# Nanobody edits against a Hymenobacter alpha/beta hydrolase

Target, an alpha/beta hydrolase from Hymenobacter: MPDQHTTMVVASNDWGNMSYSLYQARVLATAGYRVLLFDYRGFGHSAAFAINPNQLYYPEFATDLGTALAEARRQSPRQRVGIIGFSMGTILGAKVAATTRCDFLITDSYLADPQALVAYYQRVRPERPLTLPADAATYTSVAPRVSCPWLFIAGTEDKAASPTDSLTTAHAARKGQRREVLVVPCGHLGDMEKLTEK

Starting nanobody, numbered sequentially along the chain: QVQLQESGGGLVQAGGSLRLSCAASGRTSSISSMGWFRQAPGTEREFVAAIATFFGFPYYADSVKGRFTISIDKAKNTVYLQMNSLKPEDTAVYYCAAEELTPGPTIYYYWGQGTQVTVSS

In silico complex, binder last:
Amino acid sequence: MPDQHTTMVVASNDWGNMSYSLYQARVLATAGYRVLLFDYRGFGHSAAFAINPNQLYYPEFATDLGTALAEARRQSPRQRVGIIGFSMGTILGAKVAATTRCDFLITDSYLADPQALVAYYQRVRPERPLTLPADAATYTSVAPRVSCPWLFIAGTEDKAASPTDSLTTAHAARKGQRREVLVVPCGHLGDMEKLTEK
Amino acid sequence: QVQLQESGGGLVQAGGSLRLSCAASGRTSSISSMGWFRQAPGTEREFVAAIATFFGFPYYADSVKGRFTISIDKAKNTVYLQMNSLKPEDTAVYYCAAEELTPGPTIYYYWGQGTQVTVSS
Repeated sequence: MPDQHTTMVVASNDWGNMSYSLYQARVLATAGYRVLLFDYRGFGHSAAFAINPNQLYYPEFATDLGTALAEARRQSPRQRVGIIGFSMGTILGAKVAATTRCDFLITDSYLADPQALVAYYQRVRPERPLTLPADAATYTSVAPRVSCPWLFIAGTEDKAASPTDSLTTAHAARKGQRREVLVVPCGHLGDMEKLTEK
Repeated sequence: QVQLQESGGGLVQAGGSLRLSCAASGRTSSISSMGWFRQAPGTEREFVAAIATFFGFPYYADSVKGRFTISIDKAKNTVYLQMNSLKPEDTAVYYCAAEELTPGPTIYYYWGQGTQVTVSS
């Protein structure tokens, strides 16, 4: 995988702004990957879209990611083209990989259960309750349909997206589904968390 | 079931380079990642770097980012740690480790015997 024949489309975390993705893009490019960044609708230079900051994700962001993936494939028709998702972006990455041609999926801080995340944030920051879109009700059907090679990066100290989500989902791979886990000693989005603190 | 054989340690002056190797043998098909930990006298073993074996995706501890590079040769089941710009604080026994994906939430590690890296001032 780590060669100039591989392109990754970055599904960034909660806020979709490319600035959070720039450090990860440099790390991935140094490792030999080509990296495509984009802004979800409502962020950066992309089309306007009303965002509730307490909603975890929007189905429209999965559409935007699917569009970015299609463009990456058009630009690089002979390369392996896949998705790397971070936190909220793991939900979008899994949804797109389950329904669209995707050569691989990498999830950092994978979220297997959005309802459990709502409960977690209710405990740790009750002043800003987390909400979900209606399509979260069918999210449990997504992971079984992801048949491309899938790498999970899981932090041992991650309280929001525990390694159990990644380990359990990787172990549930069906015949013909390749799933691997890289467990690392970090919290939720290890490197990325330093960039989001003010 | 999995044996790890390290090589490439030694003595080097600060600013120098070393390359560690770790060859895996045995039942390697269940190994999802390989990497390196290190331990200096009187300290706990600390994470250095790891790489996913199929994906070749690397992850580094903050203390070594930009100086160390982990890579894998899948055909040989061998992982390498290229250590550049070495500092005296990098002095430690370096252990190769492999993570096995097991049924359930438990992570199982295989360990090598360790190789000494000594960086003189």

All structures and binding outcomes here were computed, not measured.

Trial 1. Ser32Tyr in CDR1 and Ala52Asn in CDR2 together gave far lower predicted affinity than the starting design, which remained the current lead. Ser32 had touched target Glu180 and hydrogen-bonded to the backbone of target Val181, while Ala52 had rested on target Leu151. The variant could not be placed reliably. Larger side chains may have crowded these target strands, but neither edit was tested alone.

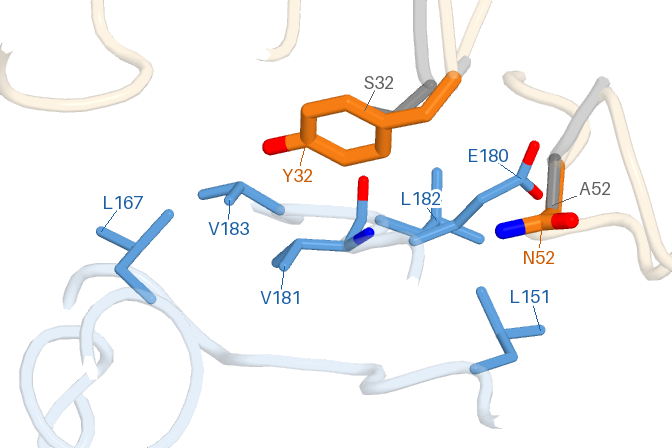
Ser32Tyr and Ala52Asn laid onto the earlier pose, with old side chains gray, new ones orange, and target residues, including Leu151, Glu180 and Val181, blue. Each close-up shows one of several predicted models, with close polar atoms joined by dashes; the text goes by what most predictions agree on, which may be fewer bonds.

Trial 2. Following Tyr59Phe in CDR2, the target was predicted to be bound less well than by the current lead. Tyr59 had touched target Val184, and Phe59 also reached target Ile153, Leu182, Asp191, Lys194 and Leu195. Binder Tyr60 gained a backbone hydrogen bond with target Lys194. These added contacts did not explain why removing the hydroxyl was unfavorable.

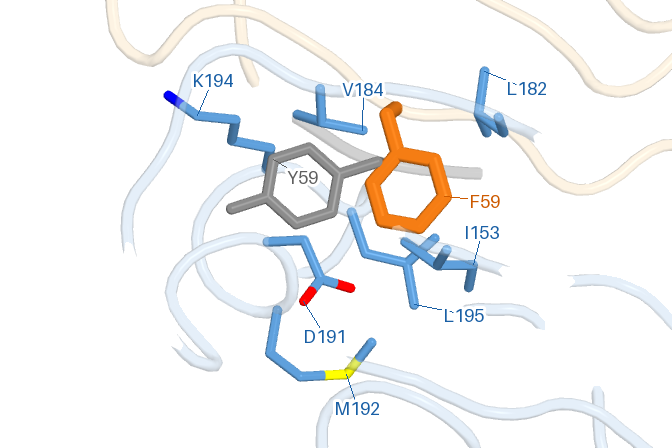
Tyr59Phe with target Ile153, Leu182, Val184, Asp191 and Leu195.

Trial 3. For Ser32Lys in CDR1 with Pro103His in CDR3, modelled affinity was lower than the current lead's. Ser32 had bonded to the backbone of target Val181, and Pro103 had leaned on target His171. No dependable arrangement emerged for the variant. Lysine, like tyrosine, may have been too large at position 32, or losing proline may have loosened CDR3.

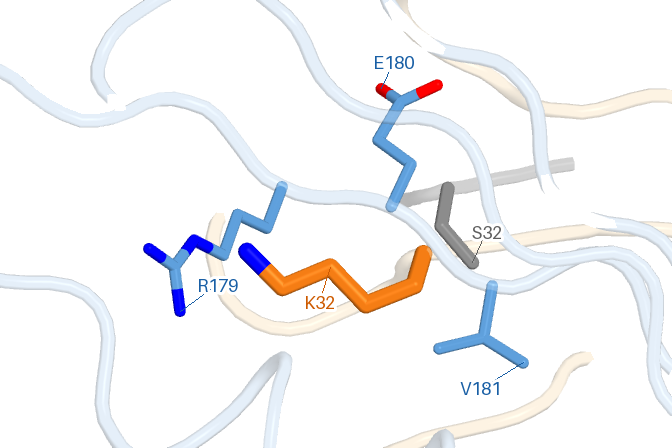
Ser32Lys with target Arg179, Glu180 and Val181.

Trial 4. For Gly104Tyr in CDR3, binding was expected to hold about level. Gly104 had only grazed target Leu167 and His171, and Tyr104 made no lasting contact. The ring apparently found nothing to rest against, and the edit was not kept.

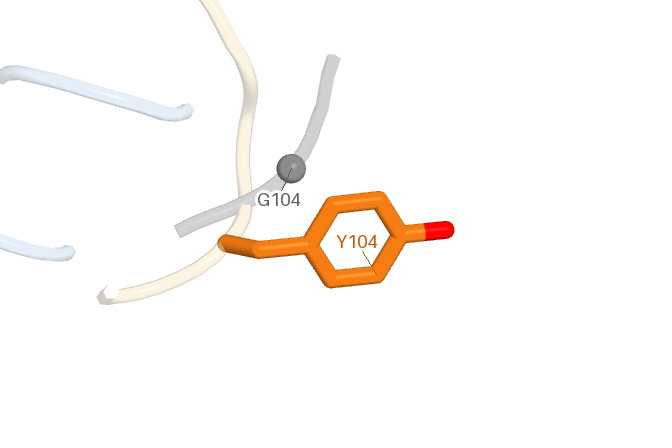
Gly104Tyr, with no target residue close enough to draw.

Trial 5. With Phe54His and Phe55His in CDR2, binding was predicted to be far poorer. Phe54 had lain against target Pro149, Arg178 and Glu180, and Phe55 against target Phe104, Ile106, Pro149, Trp150 and Leu151. The variant's position was uncertain. Smaller, more polar rings probably suited this largely hydrophobic surface poorly, though the two edits' shares were unknown.

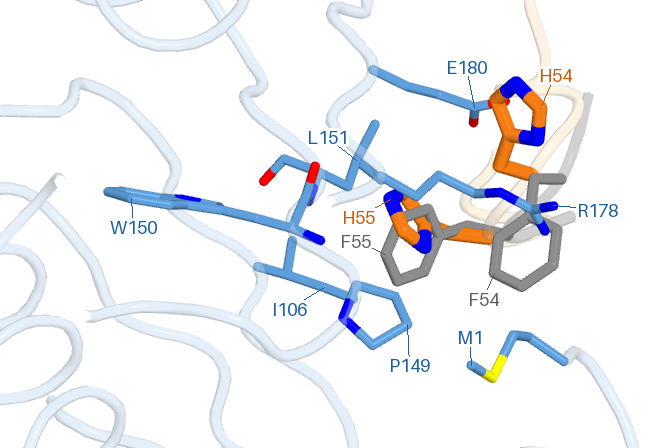
Phe54His and Phe55His laid onto the earlier pose, with target Ile106, Pro149, Trp150, Leu151 and Arg178.

Trial 6. With Phe54Trp in CDR2 and Glu99Gln in CDR3, predicted binding went up, and this variant became the current lead. Trp54 kept the contacts with target Pro149 and Arg178 and the backbone hydrogen bond to target Glu180, although it and binder Ser32 no longer pressed against that glutamate. Gln99, like Glu99, touched target Val183 and hydrogen-bonded to its backbone. The broader ring may have covered its site better, or a neutral amide may have suited the target backbone better than an acid. Neither edit could be credited alone.

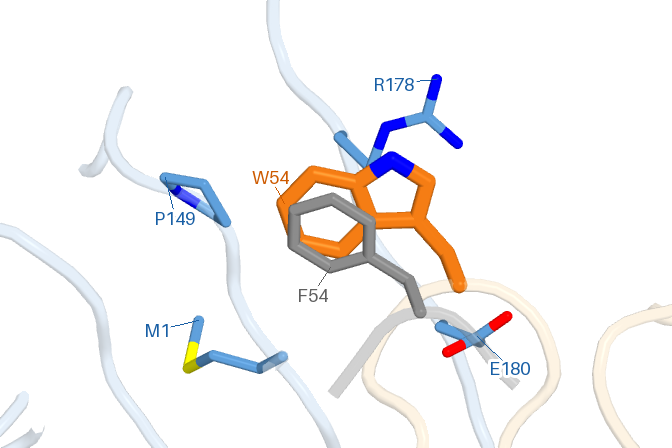
Phe54Trp with target Pro149, Arg178 and Glu180.

Trial 7. Ser33Asp in CDR1 and Trp54Leu in CDR2 gave far lower computed affinity than the current lead. Ser33 had sat at the edge of target Val181 and Leu182, and Trp54 had covered target Pro149 and Arg178. No reliable complex was obtained. Plausible causes were a charge beside nonpolar residues and the loss of a flat ring against proline and arginine.

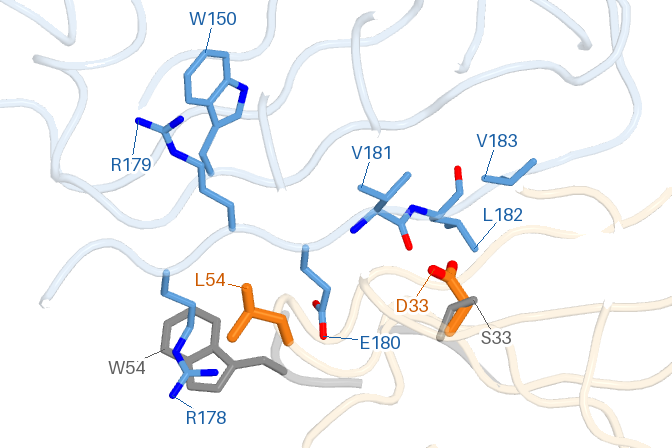
Ser33Asp and Trp54Leu laid onto the earlier pose, with target Arg178, Glu180, Val181 and Leu182.

Trial 8. Following Phe55Leu in CDR2 and Leu101Phe in CDR3, the target was predicted to be bound far less well. Phe55 had contacted target Phe104, Pro149, Trp150, Leu151 and Glu180, whereas Leu55 reached only target Ile106. Leu101 had touched target Ala170, His171 and Val181, of which Phe101 kept only His171. The binder shifted, and its Thr53 lost a backbone hydrogen bond to target Glu180. Both edits preserved hydrophobicity, suggesting that shape mattered at one or both sites.

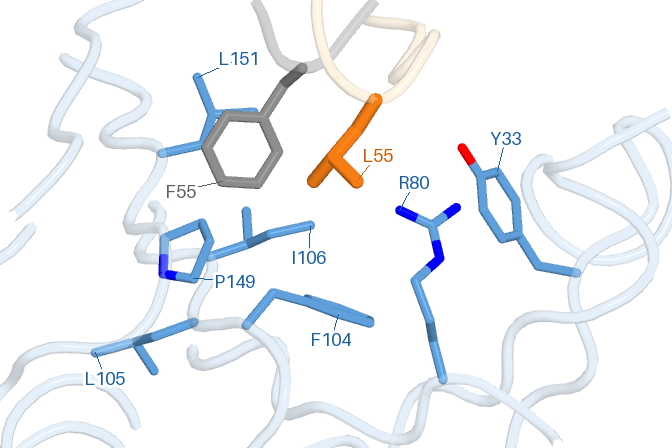
Phe55Leu with target Phe104, Ile106, Pro149 and Leu151.

Trial 9. For Phe55Asp in CDR2 with Gly104Leu in CDR3, modelled affinity was far below the current lead's. The variant had no trustworthy placement. Replacing the ring against target Phe104, Trp150 and Leu151 with a carboxylate seemed the likelier cause, since Gly104 had only brushed target Leu167, but the edits were not separated.

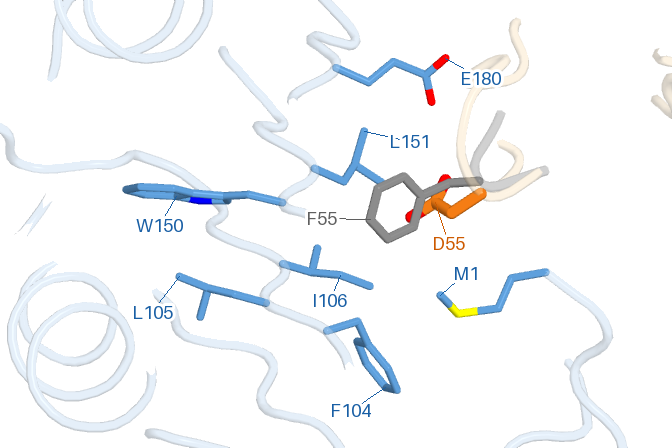
Phe55Asp laid onto the earlier pose, with target Phe104, Ile106, Trp150 and Leu151.

Trial 10. For Ala52Gly in CDR2, binding was expected to fall steeply. Ala52 had nestled against target Leu151 and Glu180, while the variant's contacts could not be assigned. Removing the methyl group may have left a gap or made the loop carrying binder Trp54 and Phe55 too flexible.

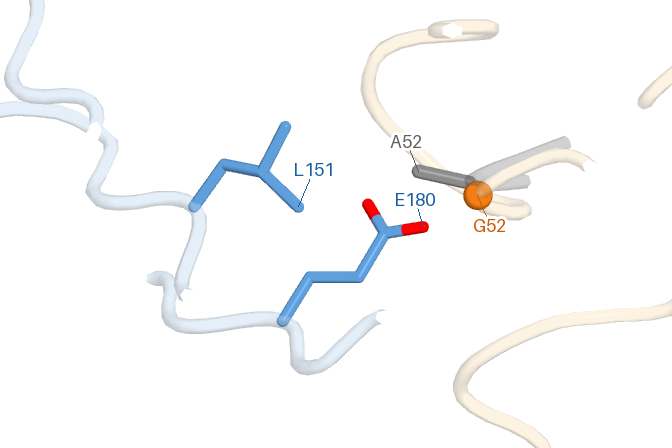
Ala52Gly with target Leu151 and Glu180.

Trial 11. With Phe55Tyr in CDR2, binding was predicted to be much poorer. Phe55 had fitted among target Phe104, Pro149, Trp150 and Leu151, and adding a hydroxyl left the binder without a well-defined position. The site probably offered that group too little room or no hydrogen-bonding partner.

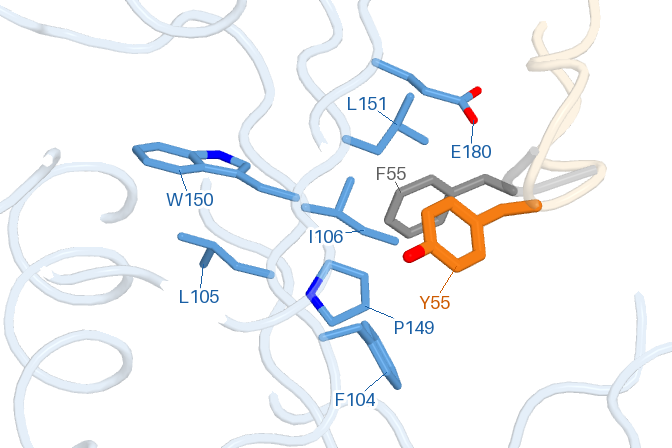
Phe55Tyr with target Phe104, Pro149, Trp150 and Leu151.

Trial 12. With Ser33Met in CDR1 and Pro103Lys in CDR3, predicted binding went down. Met33 settled against target Leu182, which serine had only skimmed, and Lys103 stayed as marginal to target His171 as proline had been. Binder Gln99 lost its hydrogen bond to the backbone of target Val183, and binder Leu101 lost contact with target His171. Those losses may have outweighed the new methionine contact.

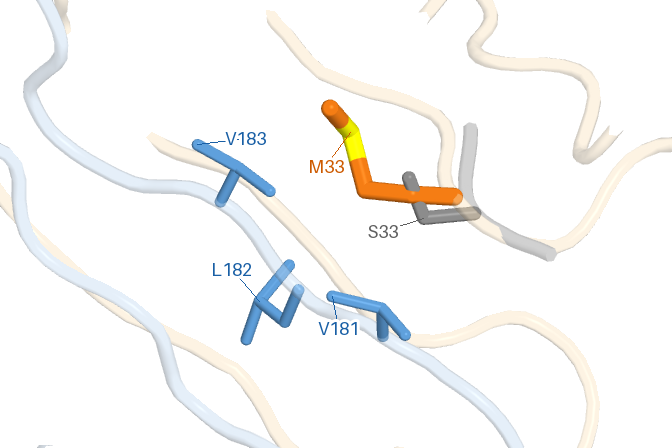
Ser33Met with target Val181, Leu182 and Val183.

Trial 13. Phe55Tyr in CDR2 and Gln99Asn in CDR3 gave far lower computed affinity than the current lead. The variant could not be positioned with confidence. The shorter asparagine may not have reached the backbone of target Val183 as Gln99 had, but Phe55Tyr alone had already caused a large predicted loss, so the effect of Gln99Asn remained unknown.

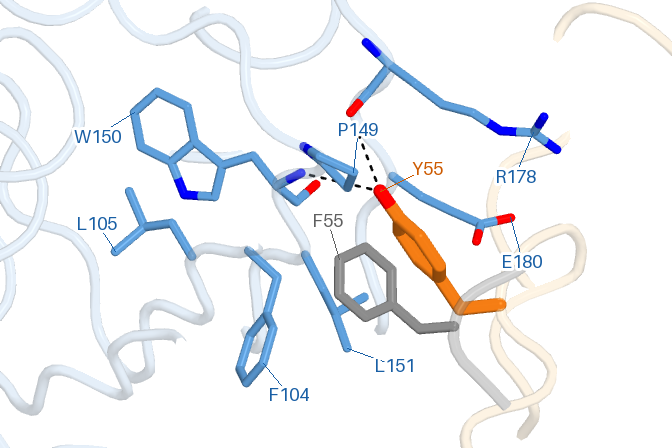
Phe55Tyr with target Phe104, Trp150, Leu151 and Glu180.

Trial 14. Following Gly104Thr in CDR3, the target was predicted to be bound far better, and this variant became the current lead. Gly104 had grazed target Leu167, and Thr104 made no persistent contact. Elsewhere, binder Ala50 and Tyr59 gained contact with target Leu182, and binder Phe57 with target Leu28, while binder Thr102 lost a backbone hydrogen bond to target His171. The effect therefore seemed indirect. Beta-branched threonine may have restricted the loop's shape in a way that glycine and tyrosine did not.

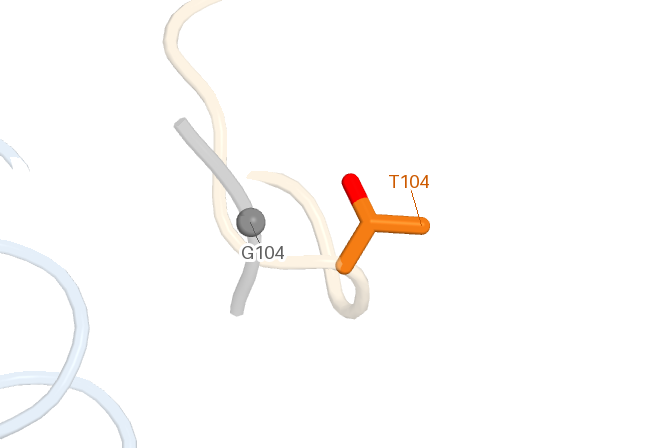
Gly104Thr, with no target residue near enough to show.

Trial 15. For Tyr59Asp in CDR2 with Leu101Ala in CDR3, modelled affinity was lower than the current lead's. Tyr59 had covered target Ile153, Leu182 and Val184. Asp59 kept only Val184 and lay near the like charge of target Asp191. Leu101 had rested on target Leu167, Ala170 and His171, whereas Ala101 touched target Ala170 and Val181 and hydrogen-bonded through its backbone to target His171. Repulsion and reduced nonpolar coverage could each have contributed.

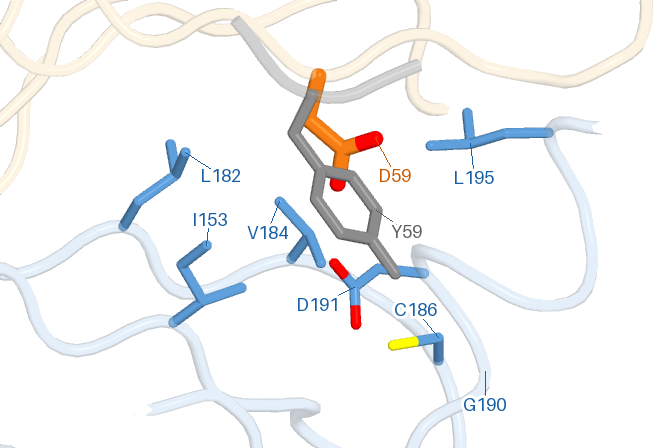
Tyr59Asp with target Ile153, Leu182, Val184 and Asp191.

Trial 16. For Tyr59Phe, now made alongside binder Trp54, Gln99 and Thr104, binding was expected to fall sharply. The ring stayed on target Val184 but traded target Ile153 and Leu182 for Asp191 and Leu195. Phenylalanine had also reached the latter pair in trial 2, so the hydroxyl may have helped position the ring, although no hydrogen bond was identified for it.

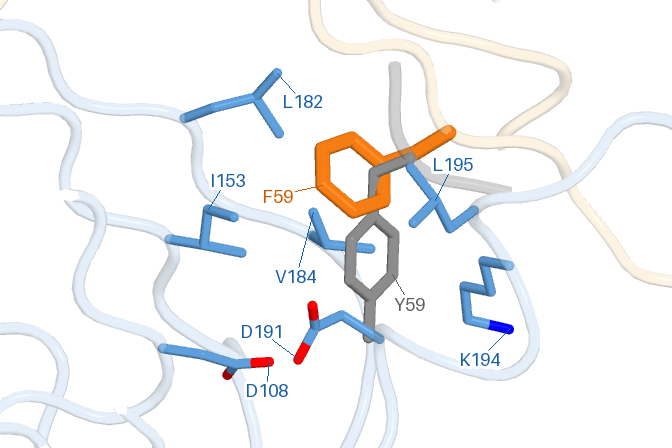
Tyr59Phe with target Ile153, Leu182, Val184, Asp191 and Leu195.

The best design came from trial 14, carried Phe54Trp, Glu99Gln and Gly104Thr, and was predicted to bind far better than the starting nanobody.

Final sequence: QVQLQESGGGLVQAGGSLRLSCAASGRTSSISSMGWFRQAPGTEREFVAAIATWFGFPYYADSVKGRFTISIDKAKNTVYLQMNSLKPEDTAVYYCAAQELTPTPTIYYYWGQGTQVTVSS

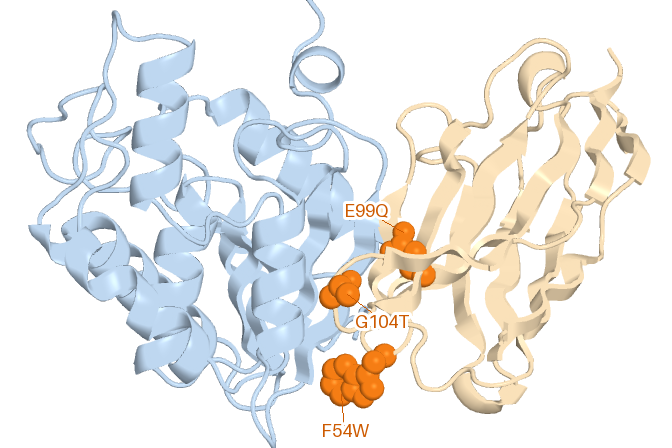
The final complex, with the target pale blue, the binder pale orange, and the side chains from Phe54Trp, Glu99Gln and Gly104Thr as orange spheres.

The predictions favored a binder with an aromatic CDR2 spread over the target's hydrophobic strands. This meant phenylalanine at 55 against target Phe104, Trp150 and Leu151, a large ring at 54 against target Pro149 and Arg178, and tyrosine at 59 over target Ile153, Leu182 and Val184, with alanine at 52 beside target Leu151. Binder Phe57 also made broad contact but was never varied.

Along the target's backbone, the favored design used neutral hydrogen-bonding side chains: serine at 32 for target Val181 and glutamine at 99 for target Val183, the latter introduced only together with Trp54. In CDR3, the predictions favored keeping leucine at 101 against the target helix bearing Leu167 and His171, and threonine at 104, probably for loop shape.

The clearest things to avoid were adding a hydroxyl at binder position 55, removing the one at 59, and glycine at 52. On the weaker evidence of paired edits, the predictions also disfavored larger residues at 32 and 33, leucine or histidine at 54 and 55, and aspartate at 33, 55 or 59.